# Mutations in a minibinder against a SurA N-terminal domain-containing protein

The target is a SurA N-terminal domain-containing protein from Candidatus Sulfomarinibacter.

Target sequence: MRTTIISLILMAVSHFGVAAETEWETVEEVLAVVGTTPILLSDLELAALVRLVDAEPEEAANTYRSRLLDARIRLEIEFRDIEDGGLLFRLELDPQRARQMLIERGGGTARLDSEFDTKGLVTADLDELVLRVAAVDAFVQQRLRPRISVNMDEIEAAYQQLLVDEIATSDEAVPPLAAVRDRLFQLLVERKLNDEIERWLARAMERQEILRFSR

Starting binder sequence: MERDYTEEEREVFERNPNIKAAFESWVRRQERRERARNGRAGEDFKAVLEVFEDGDIEIIVKRPKR

Co-folded model of the target and the binder:
Amino acid sequence: MRTTIISLILMAVSHFGVAAETEWETVEEVLAVVGTTPILLSDLELAALVRLVDAEPEEAANTYRSRLLDARIRLEIEFRDIEDGGLLFRLELDPQRARQMLIERGGGTARLDSEFDTKGLVTADLDELVLRVAAVDAFVQQRLRPRISVNMDEIEAAYQQLLVDEIATSDEAVPPLAAVRDRLFQLLVERKLNDEIERWLARAMERQEILRFSR
Amino acid sequence: MERDYTEEEREVFERNPNIKAAFESWVRRQERRERARNGRAGEDFKAVLEVFEDGDIEIIVKRPKR
């Protein structure tokens, strides 16, 4: 087995004499590489702070961390596809809205400032995440959502499936179609949009080199 | 600023140009963080690149234990 080591002292030479036997501890890791962009442990810590993915009830911490890493890698794949396609300057980004959403999910400015100090994160780290979220949201809303149409036959079919599902899980009478039509429409729009997002992700993954490190 | 790499490291980077780009991006990101924090210029730390037989690569930052 052969190990190659690069030693780099970043921005700091604090002493002329260095102790011959210094114990060292790990403070950062590269978890994945998407194209030429590293995904770091600290990127995952930031993603957790802003709840990029919500934890499920009673979810094990390692399961949540795995889902969070997957989501962060997907975000990077999507962002790189937008960037490589030259779309960033054609999309109408709303980074202030994205920032507000992430701050709210993170429990507000005061909490995030405190956590950033504790974890060694800086404002630029949040700015980068905000840009990625804003770009992907803009692409979804401006390029994918306009492709979605839902007709009345589809709404009626969804209503018939609702009747089957509700009978299986509830004793209550199902409301008439007219009472739920707008909700069914929105549900179908979101389903079709999610399908479009998954097709987009599949194509973007084919164009990206993705390295994931076992840890 | 140009990094001095060992011959083995250069060979790994030649076979894996995405890894070289990722490593150098990480270095630039860490330099930006240290400048923003204002107080870290006096601490020693190092980045370690390890390449294993199965082709896995590990980039780890370490500091002296407190």
């Amino acid at each position: 087995m052969r190990t190659t080591i690069i030693s780099l002292i970043l921005m700091a030479v604090s002493h002329f004499g260095v102790a011959a036997e210094t114990e060292w501890e790990t403070v950062e890791e590269v978890l994945a590489v998407v194209g030429t962009t590293p995904i770091l442990l600290s990127d995952l810590e930031l993603a957790a702070l802003v709840r990029l993915v919500d934890a499920e009830p009673e979810e094990a911490a390692n399961t949540y961390r795995s889902r969070l890493l997957d989501a962060r890698i997907r975000l990077e794949i999507e962002f790189r596809d937008i960037e490589d396609g030259g779309l960033l300057f054609r999309l109408e980004l709303d980074p202030q809205r994205a920032r507000q959403m992430l701050i709210e999910r993170g429990g507000g400015t005061a909490r995030l400032d405190s956590e950033f100090d504790t974890k060694g994160l800086v404002t630029a780290d949040l700015d980068e995440l905000v840009l990625r979220v804003a770009a992907v949201d803009a692409f979804v809303q401006q390029r994918l959502r306009p492709r979605i149409s839902v007709n009345m036959d589809e709404i009626e079919a969804a209503y018939q499936q609702l009747l089957v599902d509700e009978i299986a899980t509830s004793d209550e009478a199902v409301p008439p179609l007219a009472a739920v039509r707008d909700r069914l429409f929105q549900l179908l729009v979101e389903r079709k949009l999610n399908d479009e997002i998954e097709r987009w992700l599949a194509r973007a993954m084919e164009r990206q080199e993705i390295l994931r490190f076992s840890r | 600023m140009e990094r001095d790499y060992t011959e083995e490291e250069r060979e790994v980077f030649e076979r894996n140009p995405n890894i070289k780009a990722a490593f150098e991006s990480w270095v630039r990101r860490q330099e930006r963080r240290e400048r923003a924090r204002n107080g870290r210029a006096g601490e020693d730390f190092k980045a370690v690149l390890e390449v294993f037989e199965d082709g896995d690569i590990e980039i780890i930052v370490k500091r002296p234990k407190r």

All structures and effects on binding described here are computed predictions, not laboratory measurements.

(1) The predicted grip of the K46E variant on the target neither tightens nor loosens. Lys46, in the binder's first strand, lies against target Trp24, and glutamate keeps that contact while adding target Ile9. Charge seems to matter little here, and the starting design remains the parent sequence.

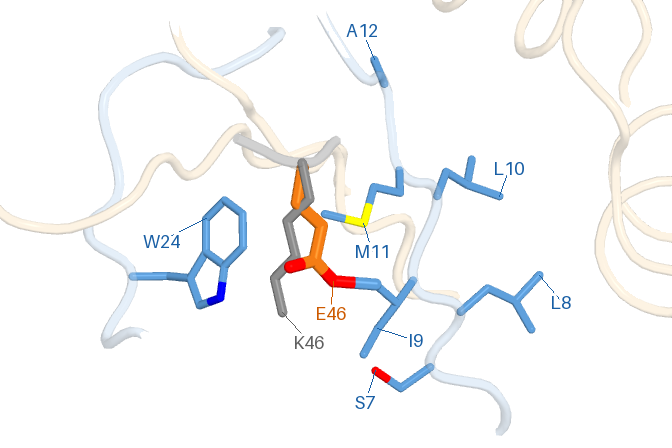
K46E with target residues including Ile9 and Trp24, showing the old side chain in gray, the new one in orange and the target's residues in blue. Each close-up shows one of several predicted models, with close polar atoms joined by dashes; the text goes by what most predictions agree on, which may be fewer bonds.

(2) It would seem that R32K leaves predicted affinity where it was. Arg32, in the binder's second helix, forms a salt bridge with target Glu128, and lysine preserves both the positive charge and the bridge. The mutation is not retained.

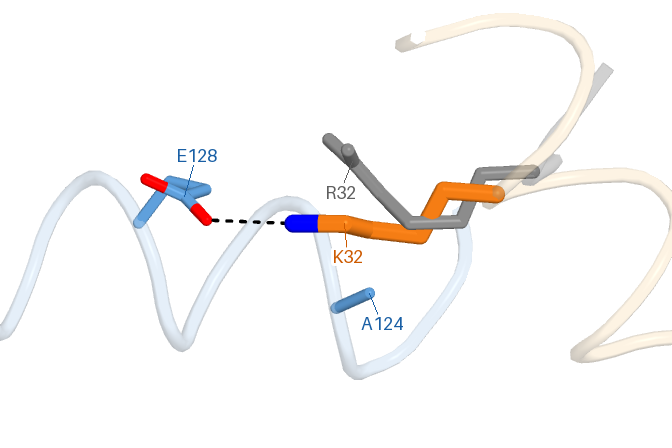
R32K with target Ala124 and Glu128.

(3) The model suggests that S25E leaves affinity higher than before. Serine and glutamate at this second-helix position both rest against target Pro38, so the local contact does not explain the gain. Elsewhere, binder Glu8 and Phe13 reach target Leu8 and Leu10, and binder Arg32 gains a salt bridge with target Asp125, while contacts with target Leu211 and Phe213 lapse. S25E joins the parent sequence.

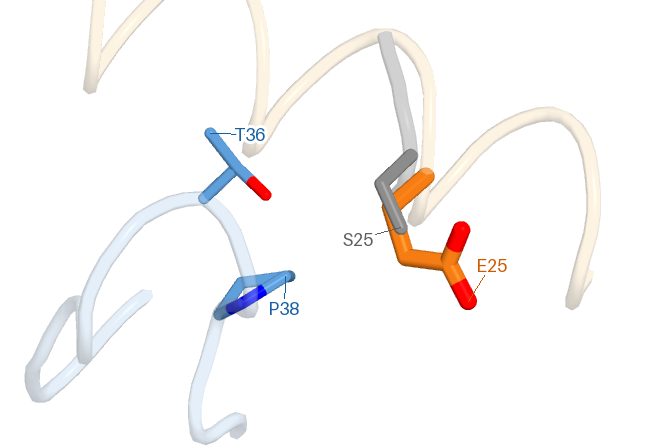
S25E with target Thr36 and Pro38.

(4) The modelled grip of the F45Y variant is about that of the parent sequence. In a binder loop, Phe45 touches target Met11 and Val13 and shares a backbone hydrogen bond with the latter. Tyrosine does the same, with no apparent benefit from its hydroxyl, and is not kept.

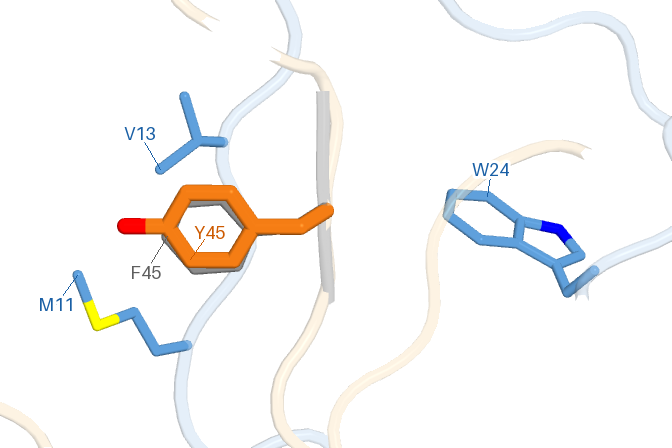
F45Y with target Met11, Val13 and Trp24.

(5) It would seem that F52I lowers predicted affinity. Phe52, in the binder's first strand, lies against target Arg2 and Thr4. The variant cannot be placed reliably on the target, so its contacts cannot show why exchanging a flat ring for a branched aliphatic side chain is unfavorable. Phe52 stays.

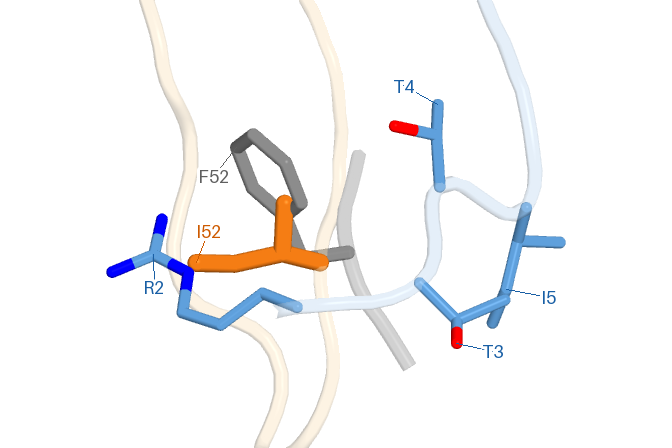
F52I laid onto the earlier design's pose, with target Arg2, Thr3, Thr4 and Ile5.

(6) The model suggests that W26M/D56E leaves affinity far higher than before. In the binder's second helix, Trp26 touches target Leu40, whereas Met26 reaches target Glu28 and Val30 as well. A flexible methionine may fit this largely nonpolar patch better than a rigid indole. In the binder's second strand, Asp56 forms a salt bridge with target Arg2, whereas Glu56 only grazes target Ser214.

The binder also shifts on the target. Its Ile19 regains target Leu211, its Arg29 pairs with target Asp125, and its Arg33 hydrogen-bonds to the backbone of target Gly120, while its contacts from Glu8, Glu9 and Phe13 to target Leu8 and Leu10 disappear. Neither mutation is tested alone, so the gain belongs to the pair, and both enter the parent sequence.

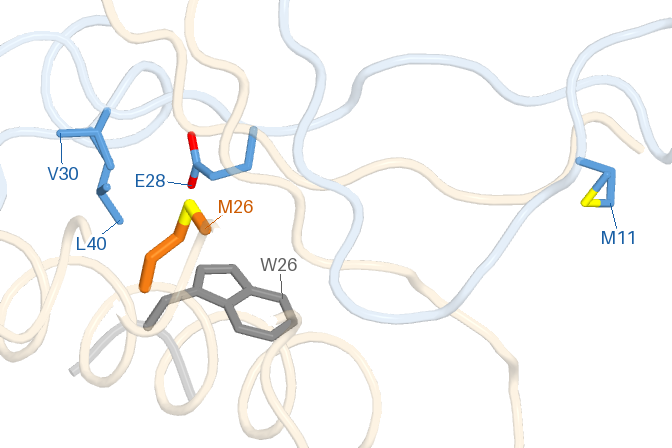
W26M with target Met11, Glu28, Val30 and Leu40.

(7) The computed grip of the I60V variant neither tightens nor loosens. Ile60, in the binder's second strand, sits against target Thr26 and Glu29, as does valine. Both are β-branched residues suited to strands, and the extra carbon of isoleucine appears dispensable. The parent sequence is unchanged.

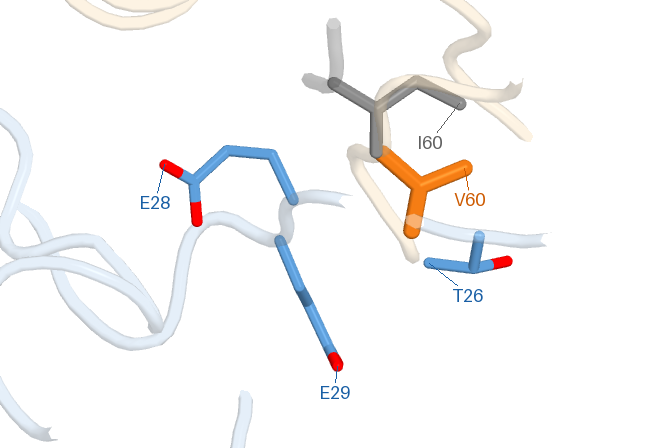
I60V with target Thr26, Glu28 and Glu29.

(8) It would seem that P64K leaves modelled affinity where it was. Pro64, at the end of the binder's second strand, contacts target Thr22 and Trp24, and lysine keeps only Trp24. Binder Glu56 meanwhile reaches target Arg215. The proline ring does not appear essential, but the mutation is not adopted.

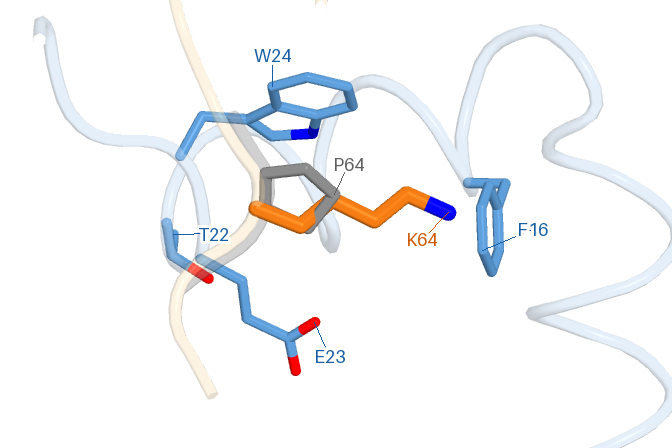
P64K with target Phe16, Thr22, Glu23 and Trp24.

(9) The model suggests that R3M leaves affinity essentially unchanged. Arg3, in the binder's N-terminal loop, has no persistent target partner, whereas methionine meets target Ile5. A salt bridge also appears between binder Asp54 and target Arg215. These additions bring no clear benefit, and Arg3 stays.

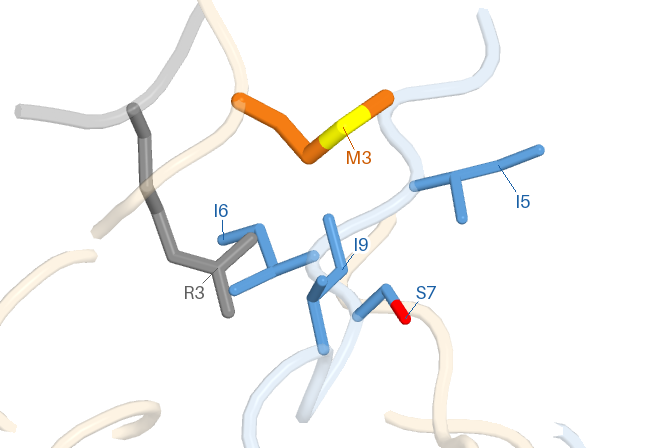
R3M with the old binder laid onto the new pose, beside target Ile5, Ile6, Ser7 and Ile9.

(10) The predicted grip of the E9I variant is much the same as before. Glu9, in the binder's first helix, only brushes target Ser7, while isoleucine settles against target Ile6 and Leu8. As with R3M, added nonpolar contact near the target's N-terminus brings little, perhaps because that segment is loosely positioned. The mutation is set aside.

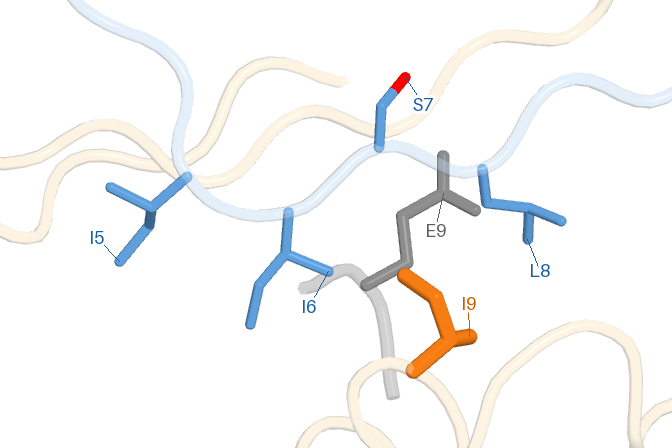
E9I with target Ile5, Ile6, Ser7 and Leu8.

(11) It would seem that A36M leaves computed affinity where it was. Ala36, in the binder's second helix, lightly touches target Val122, and the longer methionine lies against both Val122 and Ala124. Binder Arg33, however, loses its hydrogen bond to the backbone of target Gly120, so gains and losses may cancel. Ala36 is retained.

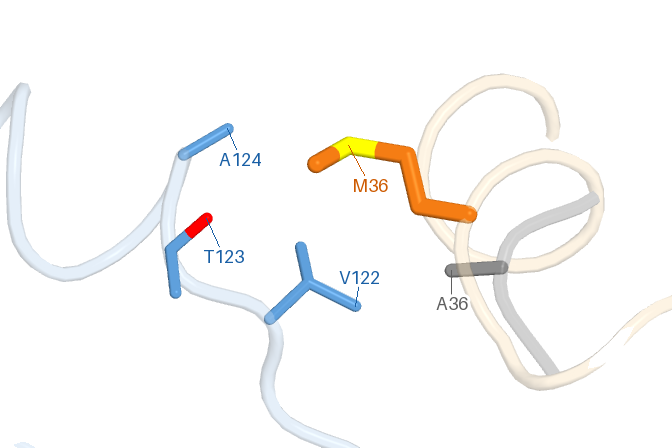
A36M with target Val122, Thr123 and Ala124.

(12) The model suggests that R63K leaves affinity where it was. In the binder's second strand, either residue makes a backbone hydrogen bond with target Glu25 and touches target Val27. Strand pairing uses main-chain atoms, which probably explains why this conservative exchange is tolerated. It is not carried forward.

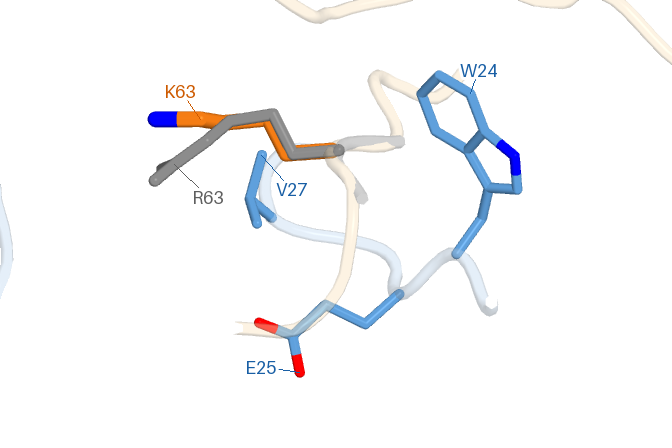
R63K with target Trp24, Glu25 and Val27.

(13) The predicted grip of the A41V variant on the target tightens. Neither alanine nor valine at this binder loop position makes lasting contact with the target, so direct contacts do not explain the result. Nearby, binder Arg37 gains a hydrogen bond to the backbone of target Asp117, and binder Arg33 trades its bond to target Gly120 for contact with Val122. Binder Lys62 and Arg63 lose packing against target Glu25 and Val27, respectively. Valine may act indirectly by restricting the loop, and A41V joins the parent sequence.

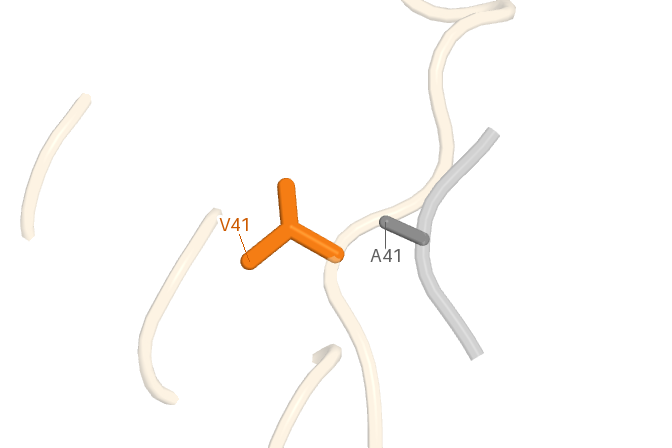
A41V, with no target residue close enough to be drawn.

(14) It would seem that F52Q leaves predicted affinity where it was. Binder Phe52 now touches only target Arg2, and glutamine has no stable partner. The ring is thus dispensable in this parent sequence, suggesting that the F52I result reflects either isoleucine itself or the earlier sequence background. Phe52 stays.

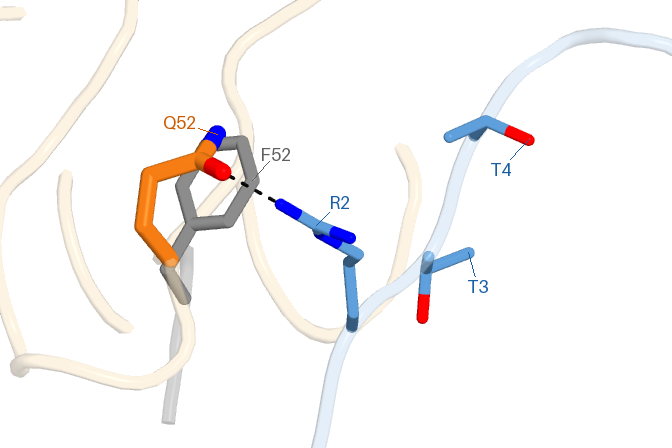
F52Q with target Arg2, Thr3 and Thr4.

(15) The model suggests that R32E leaves affinity about the same. Binder Arg32 touches target Ala124 and forms salt bridges with target Asp125 and Glu128, all of which glutamate gives up. A close approach of like charges between binder Glu25 and target Glu128 also disappears, which may offset the loss. Taken with R32K, this suggests that position 32 contributes less than its contacts imply. The mutation is not retained.

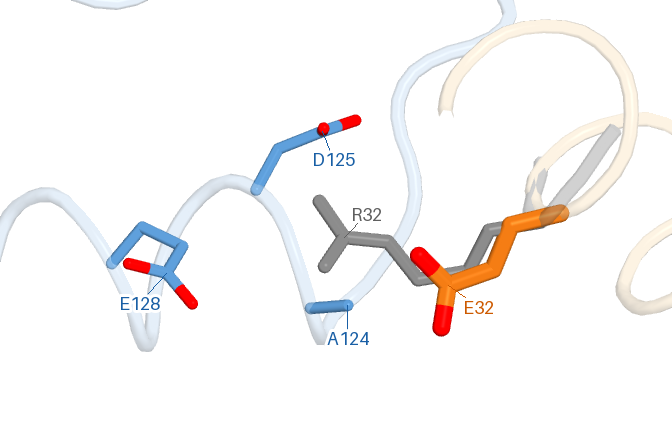
R32E with target Ala124, Asp125 and Glu128.

The best design overall is S25E/W26M/A41V/D56E. It is predicted to bind far better than the starting design, and its interface is modelled with confidence.

Final binder sequence: MERDYTEEEREVFERNPNIKAAFEEMVRRQERRERARNGRVGEDFKAVLEVFEDGEIEIIVKRPKR

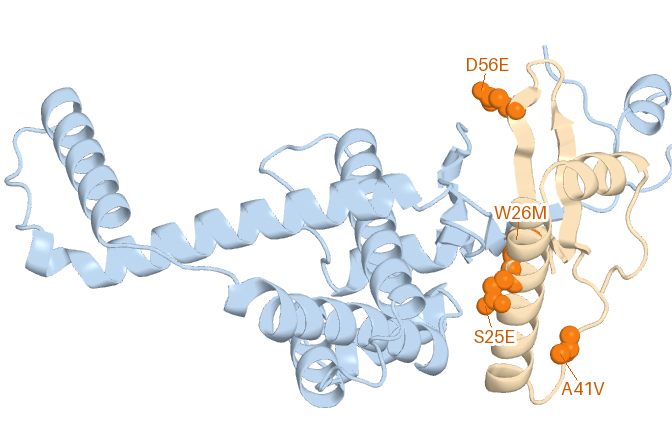
The final complex, with the target in pale blue, the binder in pale orange and the side chains that differ from the start as orange spheres.

The predictions favor a binder that meets this target with both a strand and a helix. Binder Ile59, Val61, Arg63 and the adjoining Lys65 pair through their backbones with the target stretch from Glu23 to Val30. Nonpolar side chains at binder positions 57, 59 and 61 cover target Phe213, Val30 and Val27. In the helix, binder Ile19, Ala22 and Met26 supply nonpolar surface to target Leu211, Val33, Pro38, Val30 and Leu40, while the positive Arg29 and Arg33 face acidic target Asp43, Asp125, Glu128 and Glu28. Most of these binder positions are never mutated, so their preferences are inferred from the modelled contacts.

Among the mutations tried, the predictions favor glutamate at binder position 25, methionine at 26 together with glutamate at 56, and valine in the loop at 41. Either charge is tolerated at positions 32 and 46, and extra nonpolar contact from positions 3, 9 or 36 offers no clear gain. The substitution to avoid is isoleucine at 52, the only one that lowers predicted affinity, although glutamine is tolerated there in the later parent sequence.